Engineer: The target is a plasmid stabilization protein from Idiomarina: MKPLTFHPNVAHEVGAAYHWYESHAKGLGDDFFSELEASYKVISEYPEAWPTFYSRFKRYVLNWFPFSIIFSVKGDSIFVIAVINNRRKPGYWHSRAQ

The starting binder is a nanobody, numbered sequentially along its chain: EVQLQASGGGLVQAGGSLRLSCAASGSDFYSYKMAWYRQSPGKERELVAKSIFGKTSYADSVKGRFTISNDAAKNTVDLQMNSLKPEDTAVYYCNADELFLYIPGSGRYNVWGQGTQVTVSS

The predicted pose of the binder on its target:
Amino acid sequence: MKPLTFHPNVAHEVGAAYHWYESHAKGLGDDFFSELEASYKVISEYPEAWPTFYSRFKRYVLNWFPFSIIFSVKGDSIFVIAVINNRRKPGYWHSRAQ
Amino acid sequence: EVQLQASGGGLVQAGGSLRLSCAASGSDFYSYKMAWYRQSPGKERELVAKSIFGKTSYADSVKGRFTISNDAAKNTVDLQMNSLKPEDTAVYYCNADELFLYIPGSGRYNVWGQGTQVTVSS
């Protein structure tokens, strides 16, 4: 199992989504964040189980929320480059990969 | 890594106020869940107040009486406790939970401050 590290922009992406969901229903932001964390555990345990979808990056799609975790395996760790809203224009995070 | 130092506990009469302070070293509280817990003798530790992504929430037993806040200039997370009751007597702990670091087996790393005793006399 490998640790996860995160691109700096992910905190703000997750925070913005959290606030949006909490503004629509009490506790919904907590539910969103809980599924993200459960997903980190799965990715840590099975980092190679997910297909490569763009360049060197793999995509994990959440079950309950329209978001995906975009990550790559970097040696002894996993790098999460984005937590993306599936309903936004694809590829807005690609500049982070440079 | 966040390091926590809690202070401000003491003896106070019912109806009084105390302000607990948790000094945190580190640069960015936005990436942390900050919380205050308390534990009375013979009881489990209970959440009193938390702040995550700047949103605050409180246990029902303290709503309207307690306020959690950040002081970015002092790098502290404070708990203002008003209208104190004898049942608020407990050891109070501050907690920081790093949201964007995942360590296998442990999940997120969290840090606990030393407890500070609050005693409310009748």

Analyst: Every structure and binding outcome here is computed rather than measured.

Engineer: Tell me plainly whether I52L/K55N/G105Y helps or harms the nanobody's binding.

Analyst: It harms predicted binding badly, so the starting design remains our template. Binder Lys55 in CDR2 originally lies against target Tyr18 and Glu22, binder Ile52 grazes that tyrosine, and Gly105 in CDR3 has no steady contact. The variant cannot be placed reliably, leaving the culprit unclear.

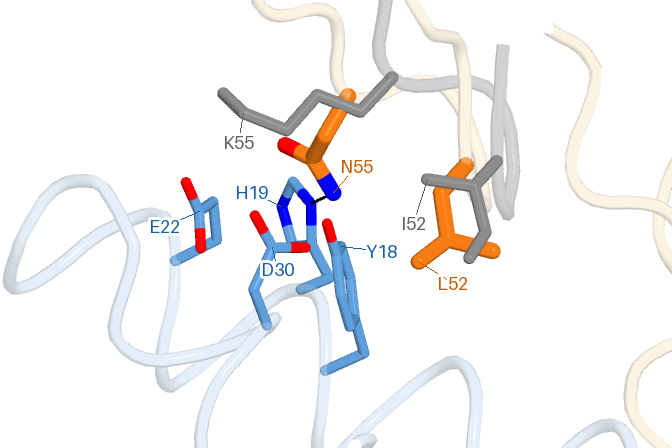
K55N/I52L is shown with old side chains in gray, new ones in orange, and target Tyr18, His19 and Glu22 in blue. Here and below, any dashes link polar atoms that lie close in one sampled model; the discussion ignores those that don't recur across predictions.

Engineer: Say what I52K/F100V does to the interaction.

Analyst: It greatly loosens the modelled interaction, leaving no dependable pose. Phe100 in CDR3 covers target Phe6, Val10, Ala11 and Val14. Valine may be too short for that hydrophobic patch, though the new charge at binder position 52 could also matter.

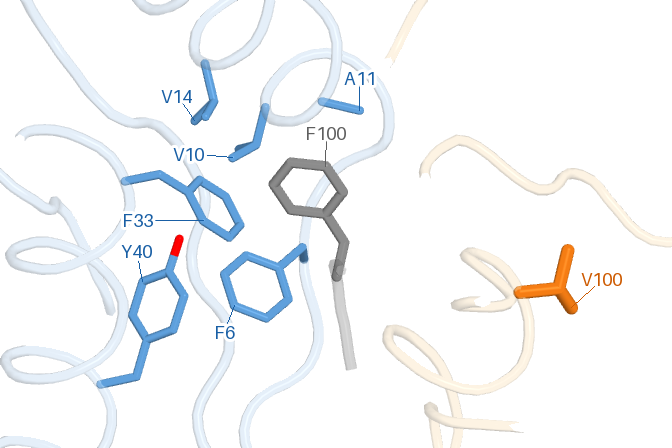
F100V is overlaid on the template pose beside target Phe6, Val10, Ala11 and Val14.

Engineer: How would Y30F/P104L change engagement with the target?

Analyst: Predicted engagement weakens sharply. Tyr30 in CDR1 rests on target Ala11, His12 and Gly15, and Pro104 in CDR3 on target Met1, Lys2 and Pro3. The step removes a hydroxyl and a backbone restraint, but without a trustworthy pose I cannot separate their effects.

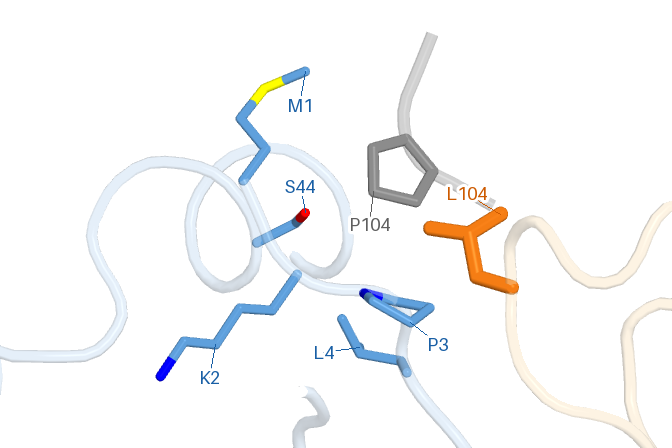
P104L is overlaid on the template pose beside target Met1, Lys2 and Pro3.

Engineer: Is the binder worse than the template after Y30V/L101S/P104T?

Analyst: Yes, it is predicted to bind far worse, with no reliable placement. The same binder tyrosine and proline are replaced, along with Leu101, which only brushes target Leu4 and Phe6. That suggests at least one of the two rings matters.

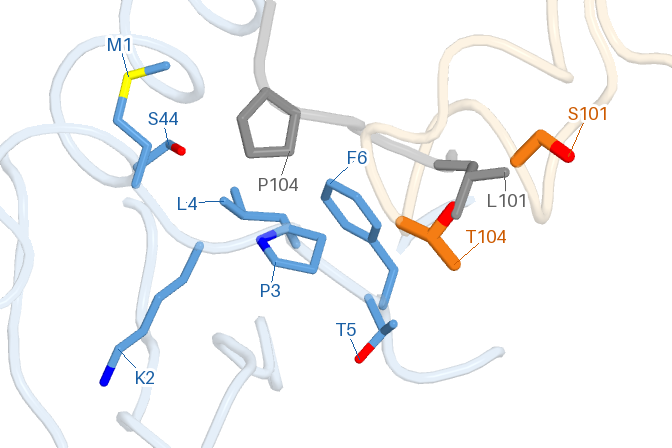
P104T/L101S is overlaid on the template pose beside target Met1 through Phe6.

Engineer: If we introduce Y30L/K55Q/F100V, should we expect improvement?

Analyst: No, expect a steep decline. The binder gives up aromatic rings that meet the target helix around Ala11, and smaller aliphatic side chains may cover it poorly. The new contacts are too uncertain to confirm that.

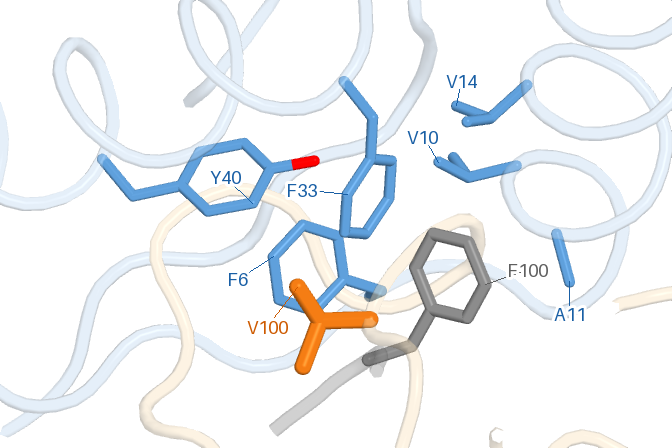
F100V is overlaid on the template pose near target Phe6, Ala11 and Val14.

Engineer: Suppose someone swaps in F100M/R108L. Is that an upgrade?

Analyst: Yes, a predicted upgrade, and it becomes the template. Binder Met100 keeps target Phe6, Val10 and Ala11 but loses Val14. Binder Leu108 trades arginine's salt bridge to target Glu37 for packing against Phe33 and Glu37, while binder Phe53 stops packing against target His19. The nonpolar contact with target Phe33 may outweigh those losses, although neither substitution is isolated.

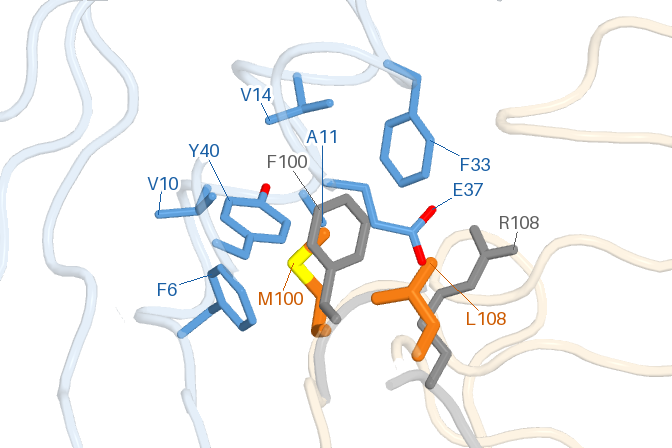
F100M/R108L is shown with target Phe6, Val14, Phe33 and Glu37.

Engineer: Does I52T/G105L help or harm binding?

Analyst: It harms predicted binding severely, and no convincing pose emerges. In this template, binder Ile52 leans on target Tyr18 and binder Gly105 skims target Met1. Threonine offers less hydrophobic surface, and leucine may crowd or stiffen the loop.

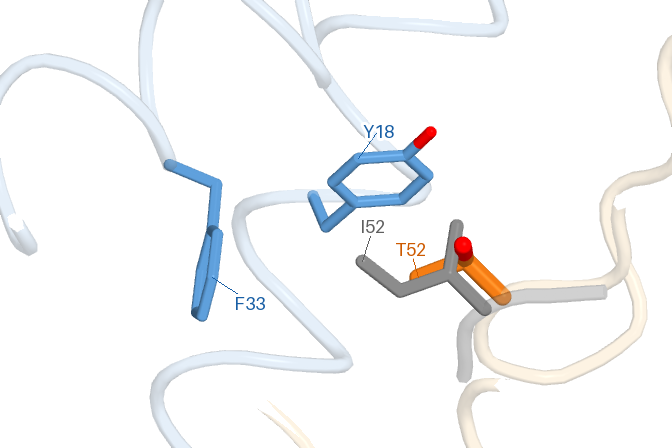
I52T is overlaid on the template pose beside target Tyr18 and Phe33.

Engineer: What does I52M/K55V/L101V do to the interaction?

Analyst: It tightens the computed interaction, giving a new template. Binder Met52 reaches target Phe33 as well as Tyr18, binder Val55 keeps target Tyr18 and His19 but not Glu22, and binder Val101 stays peripheral. Binder Met100 gains target Val14 and Phe33, although binder Leu108 loses its packing and Phe53 its backbone hydrogen bond to target His19. Flexible methionine plausibly fits well between the target's aromatic rings, but the credit belongs to the set.

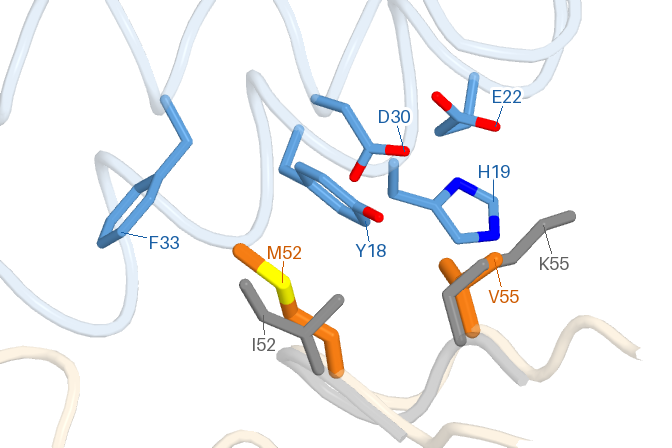
K55V/I52M is shown with target Tyr18, His19, Glu22 and Phe33.

Engineer: How would K50W/I103L/P104T change engagement?

Analyst: Modelled engagement becomes much weaker, with no settled pose. Tryptophan cannot keep binder Lys50's salt bridge to target Asp30, and the proline against the target's N-terminus goes too. Either loss could matter, whereas binder Ile103 only grazes target Pro3.

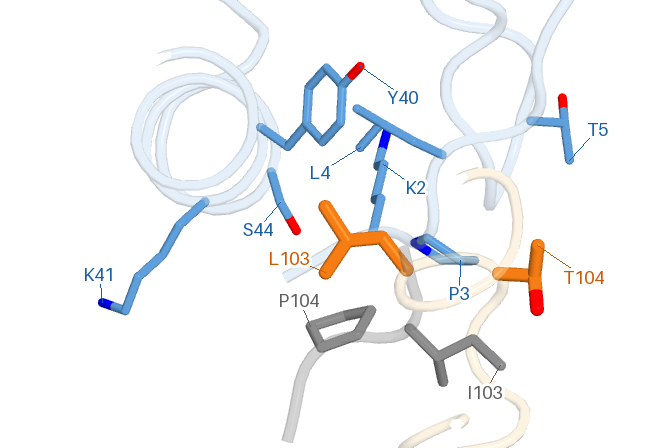
P104T/I103L is overlaid on the template pose beside target Lys2, Pro3 and Leu4.

Engineer: Is the binder worse after M100F/Y109E?

Analyst: Yes, far worse in the prediction, and it cannot be positioned with confidence. Binder position 100 regains a ring that previously fitted the hydrophobic patch, and Tyr109 in CDR3 has no steady target contact to lose. The contacts do not explain this result.

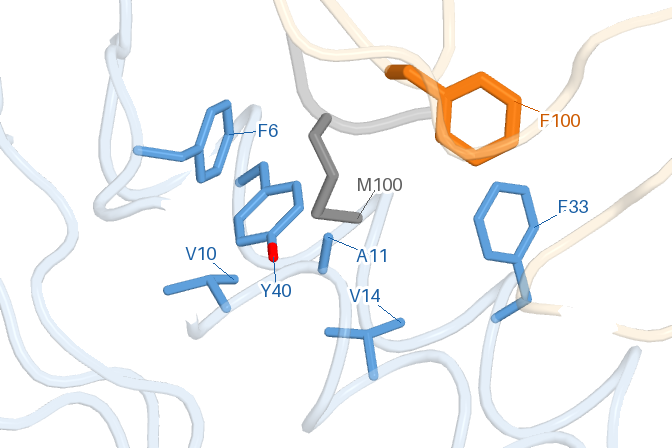
M100F is shown with target Phe6, Val10, Val14 and Phe33.

Engineer: Should we expect improvement from Y58Q/M100F?

Analyst: No, expect no meaningful change, so the template stays. Binder position 58 remains off the interface. Binder Phe100 covers methionine's patch except for target Phe33, which binder Leu108 picks up along with Glu37. Phenylalanine therefore seems acceptable, pointing to Y109E as the previous step's problem.

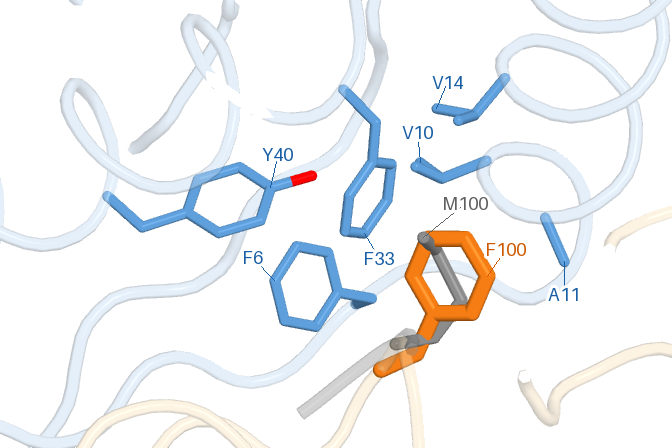
M100F is shown with target Phe6, Ala11, Val14 and Phe33.

Engineer: Would Y30T/M52L be an upgrade?

Analyst: No, a predicted downgrade. Binder Leu52 still meets target Tyr18 and Phe33, but binder Thr30 loses tyrosine's contact with target His12. Binder Met100 also slips off target Val14 and Phe33, while binder Leu108 regains its packing. Threonine's short reach is a plausible cause.

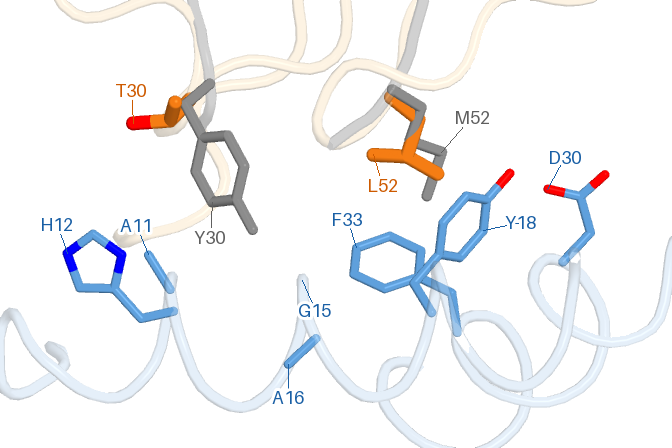
M52L/Y30T is shown with target His12, Tyr18 and Phe33.

Engineer: Tell me whether D97E/E98L/M100F helps or harms.

Analyst: It helps predicted binding and becomes the template. Binder Phe100 covers target Phe6, Val10, Ala11 and Val14, and binder Leu108 returns to target Phe33 and Glu37, but both also happen in the neutral Y58Q/M100F step. Binder Leu98 makes no steady contact, Glu97 approaches the like charge of target Glu37, and binder Tyr102 loses its backbone hydrogen bond to target Leu4. These contacts leave the gain unexplained.

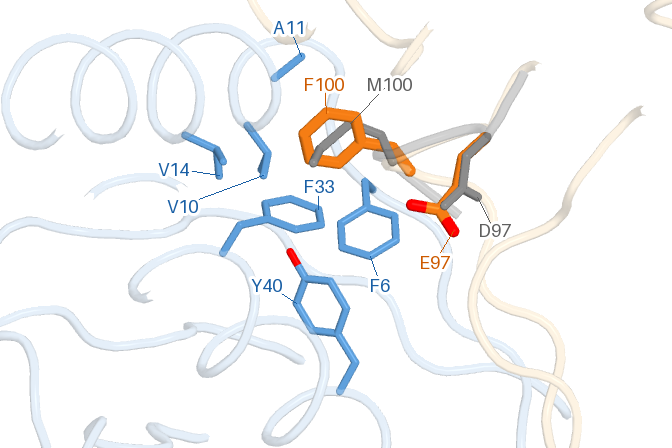
M100F/D97E is shown with target Phe6, Val10, Val14 and Phe33.

Engineer: Say what V55P/G105A/L108A does to the interaction.

Analyst: It loosens the predicted interaction drastically, leaving the pose uncertain. Binder Val55 here touches target Tyr18, His19 and Glu22, and proline may distort its loop. Alanine could restrict the binder's backbone at 105 and, at 108, fall short of target Phe33.

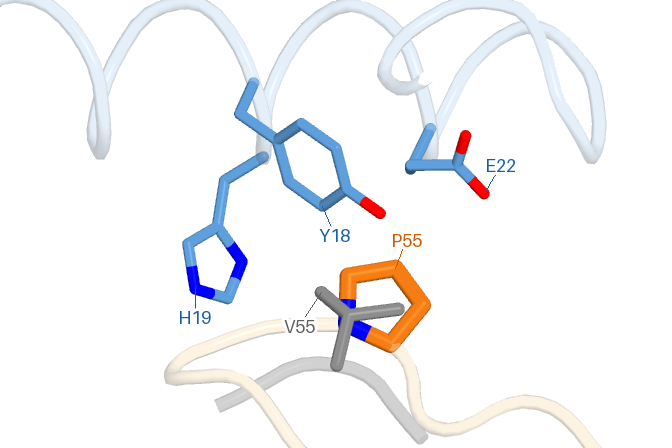
V55P is overlaid on the template pose beside target Tyr18, His19 and Glu22.

Engineer: How would Y30N/K50R/F53D change engagement?

Analyst: Computed engagement weakens greatly, with no credible placement. Binder Phe53 lies across target Val14, Gly15 and Tyr18, a largely nonpolar surface where burying aspartate is probably costly. The binder also loses Tyr30's ring and alters its salt-bridging residue, so the blame may be shared.

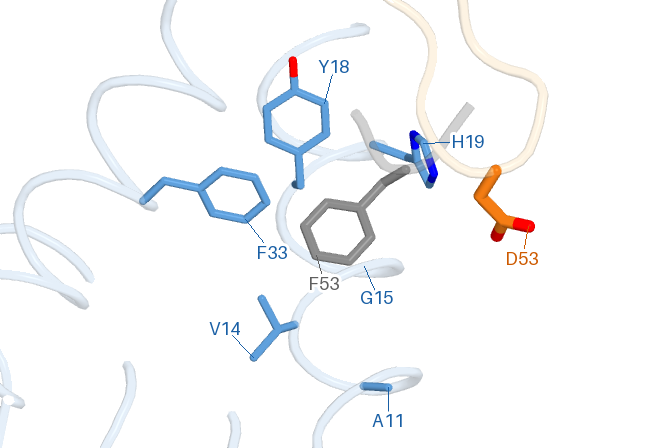
F53D is shown with target Val14, Gly15 and Tyr18.

Engineer: Is the binder worse than the template after M52R/L108R?

Analyst: Yes, it is predicted to bind far worse. Binder Arg52 keeps target Phe33, loses Tyr18 and takes over the salt bridge to Asp30 from binder Lys50. Binder Arg108 exchanges leucine's packing for a salt bridge to target Glu37. These charge pairs apparently cannot repay the lost hydrophobic contact.

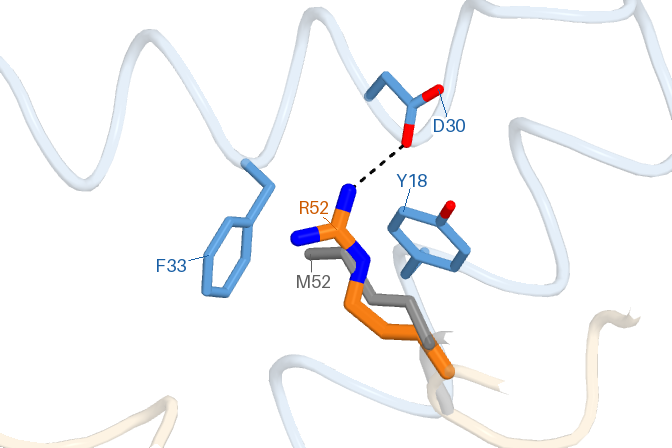
M52R is shown with target Tyr18, Asp30 and Phe33.

Engineer: If we introduce V101F/L108R/Y109E, should the binder improve?

Analyst: No, expect a large decline. Binder Phe101 only brushes target Phe6, and binder Arg108 again swaps packing for the bridge to target Glu37. Binder Phe100 gains target Phe33 and binder Tyr102 recovers its hydrogen bond, to no avail. Binder Glu109 has no steady partner, but again accompanies a heavy loss.

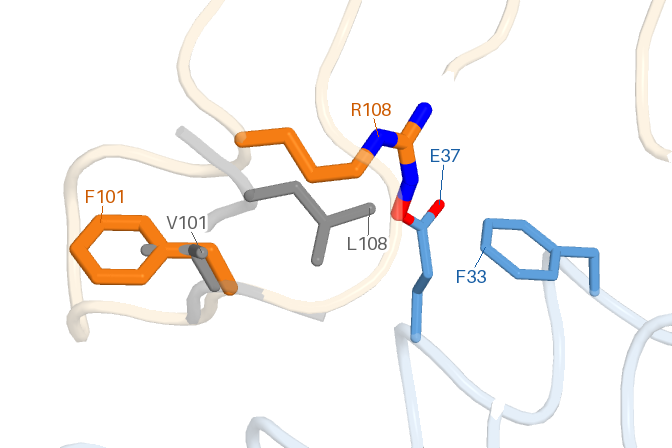
L108R/V101F is shown with target Phe33 and Glu37.

Engineer: Suppose someone swaps in Y102E/L108F. Is that an upgrade?

Analyst: No, a major predicted downgrade, without a reliable pose. Binder Tyr102 nestles against target Leu4, Tyr40 and Lys41, and glutamate probably cannot replace its ring, even near a lysine. Phenylalanine may also be too bulky at binder position 108.

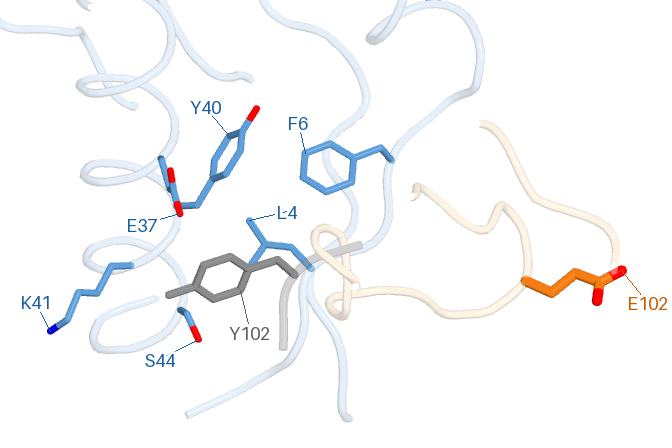
Y102E is overlaid on the template pose beside target Leu4, Tyr40 and Lys41.

Engineer: Which design comes out best?

Analyst: The template carrying I52M/K55V/D97E/E98L/L101V/R108L, predicted to bind far better than the start, with a confidently modelled interface: EVQLQASGGGLVQAGGSLRLSCAASGSDFYSYKMAWYRQSPGKERELVAKSMFGVTSYADSVKGRFTISNDAAKNTVDLQMNSLKPEDTAVYYCNAELLFVYIPGSGLYNVWGQGTQVTVSS

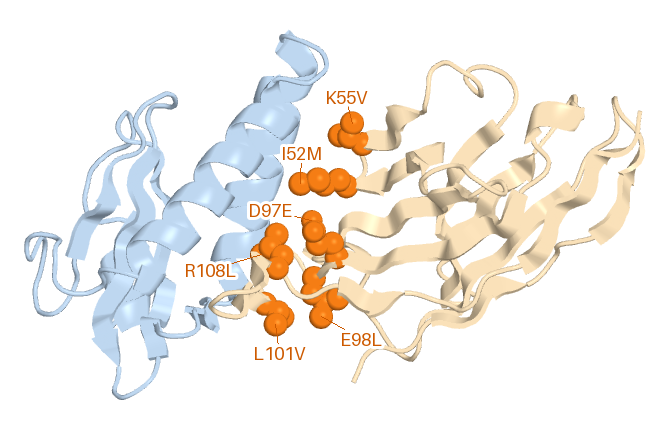
The final complex shows the target in pale blue, the binder in pale orange, and side chains that differ from the start as orange spheres.

Engineer: What does this target want from a binder?

Analyst: The predictions favor broad hydrophobic coverage, though every step combines substitutions, so individual preferences are inferred. Along the target helix from Val10 to Glu22, they favor binder Tyr30 and Phe53, a compact valine at 55, and phenylalanine or methionine at 100. Binder Met52, Leu99 and Leu108 surround target Phe33, while binder Lys50 pairs with target Asp30. Binder Tyr102 and Pro104 hold the target's N-terminal segment, with the tyrosine also reaching target Tyr40 and Lys41.

They disfavor shrinking the binder's contacting aromatics to short side chains, replacing Pro104, placing glutamate at 109, or trading nonpolar packing at 52 and 108 for salt bridges.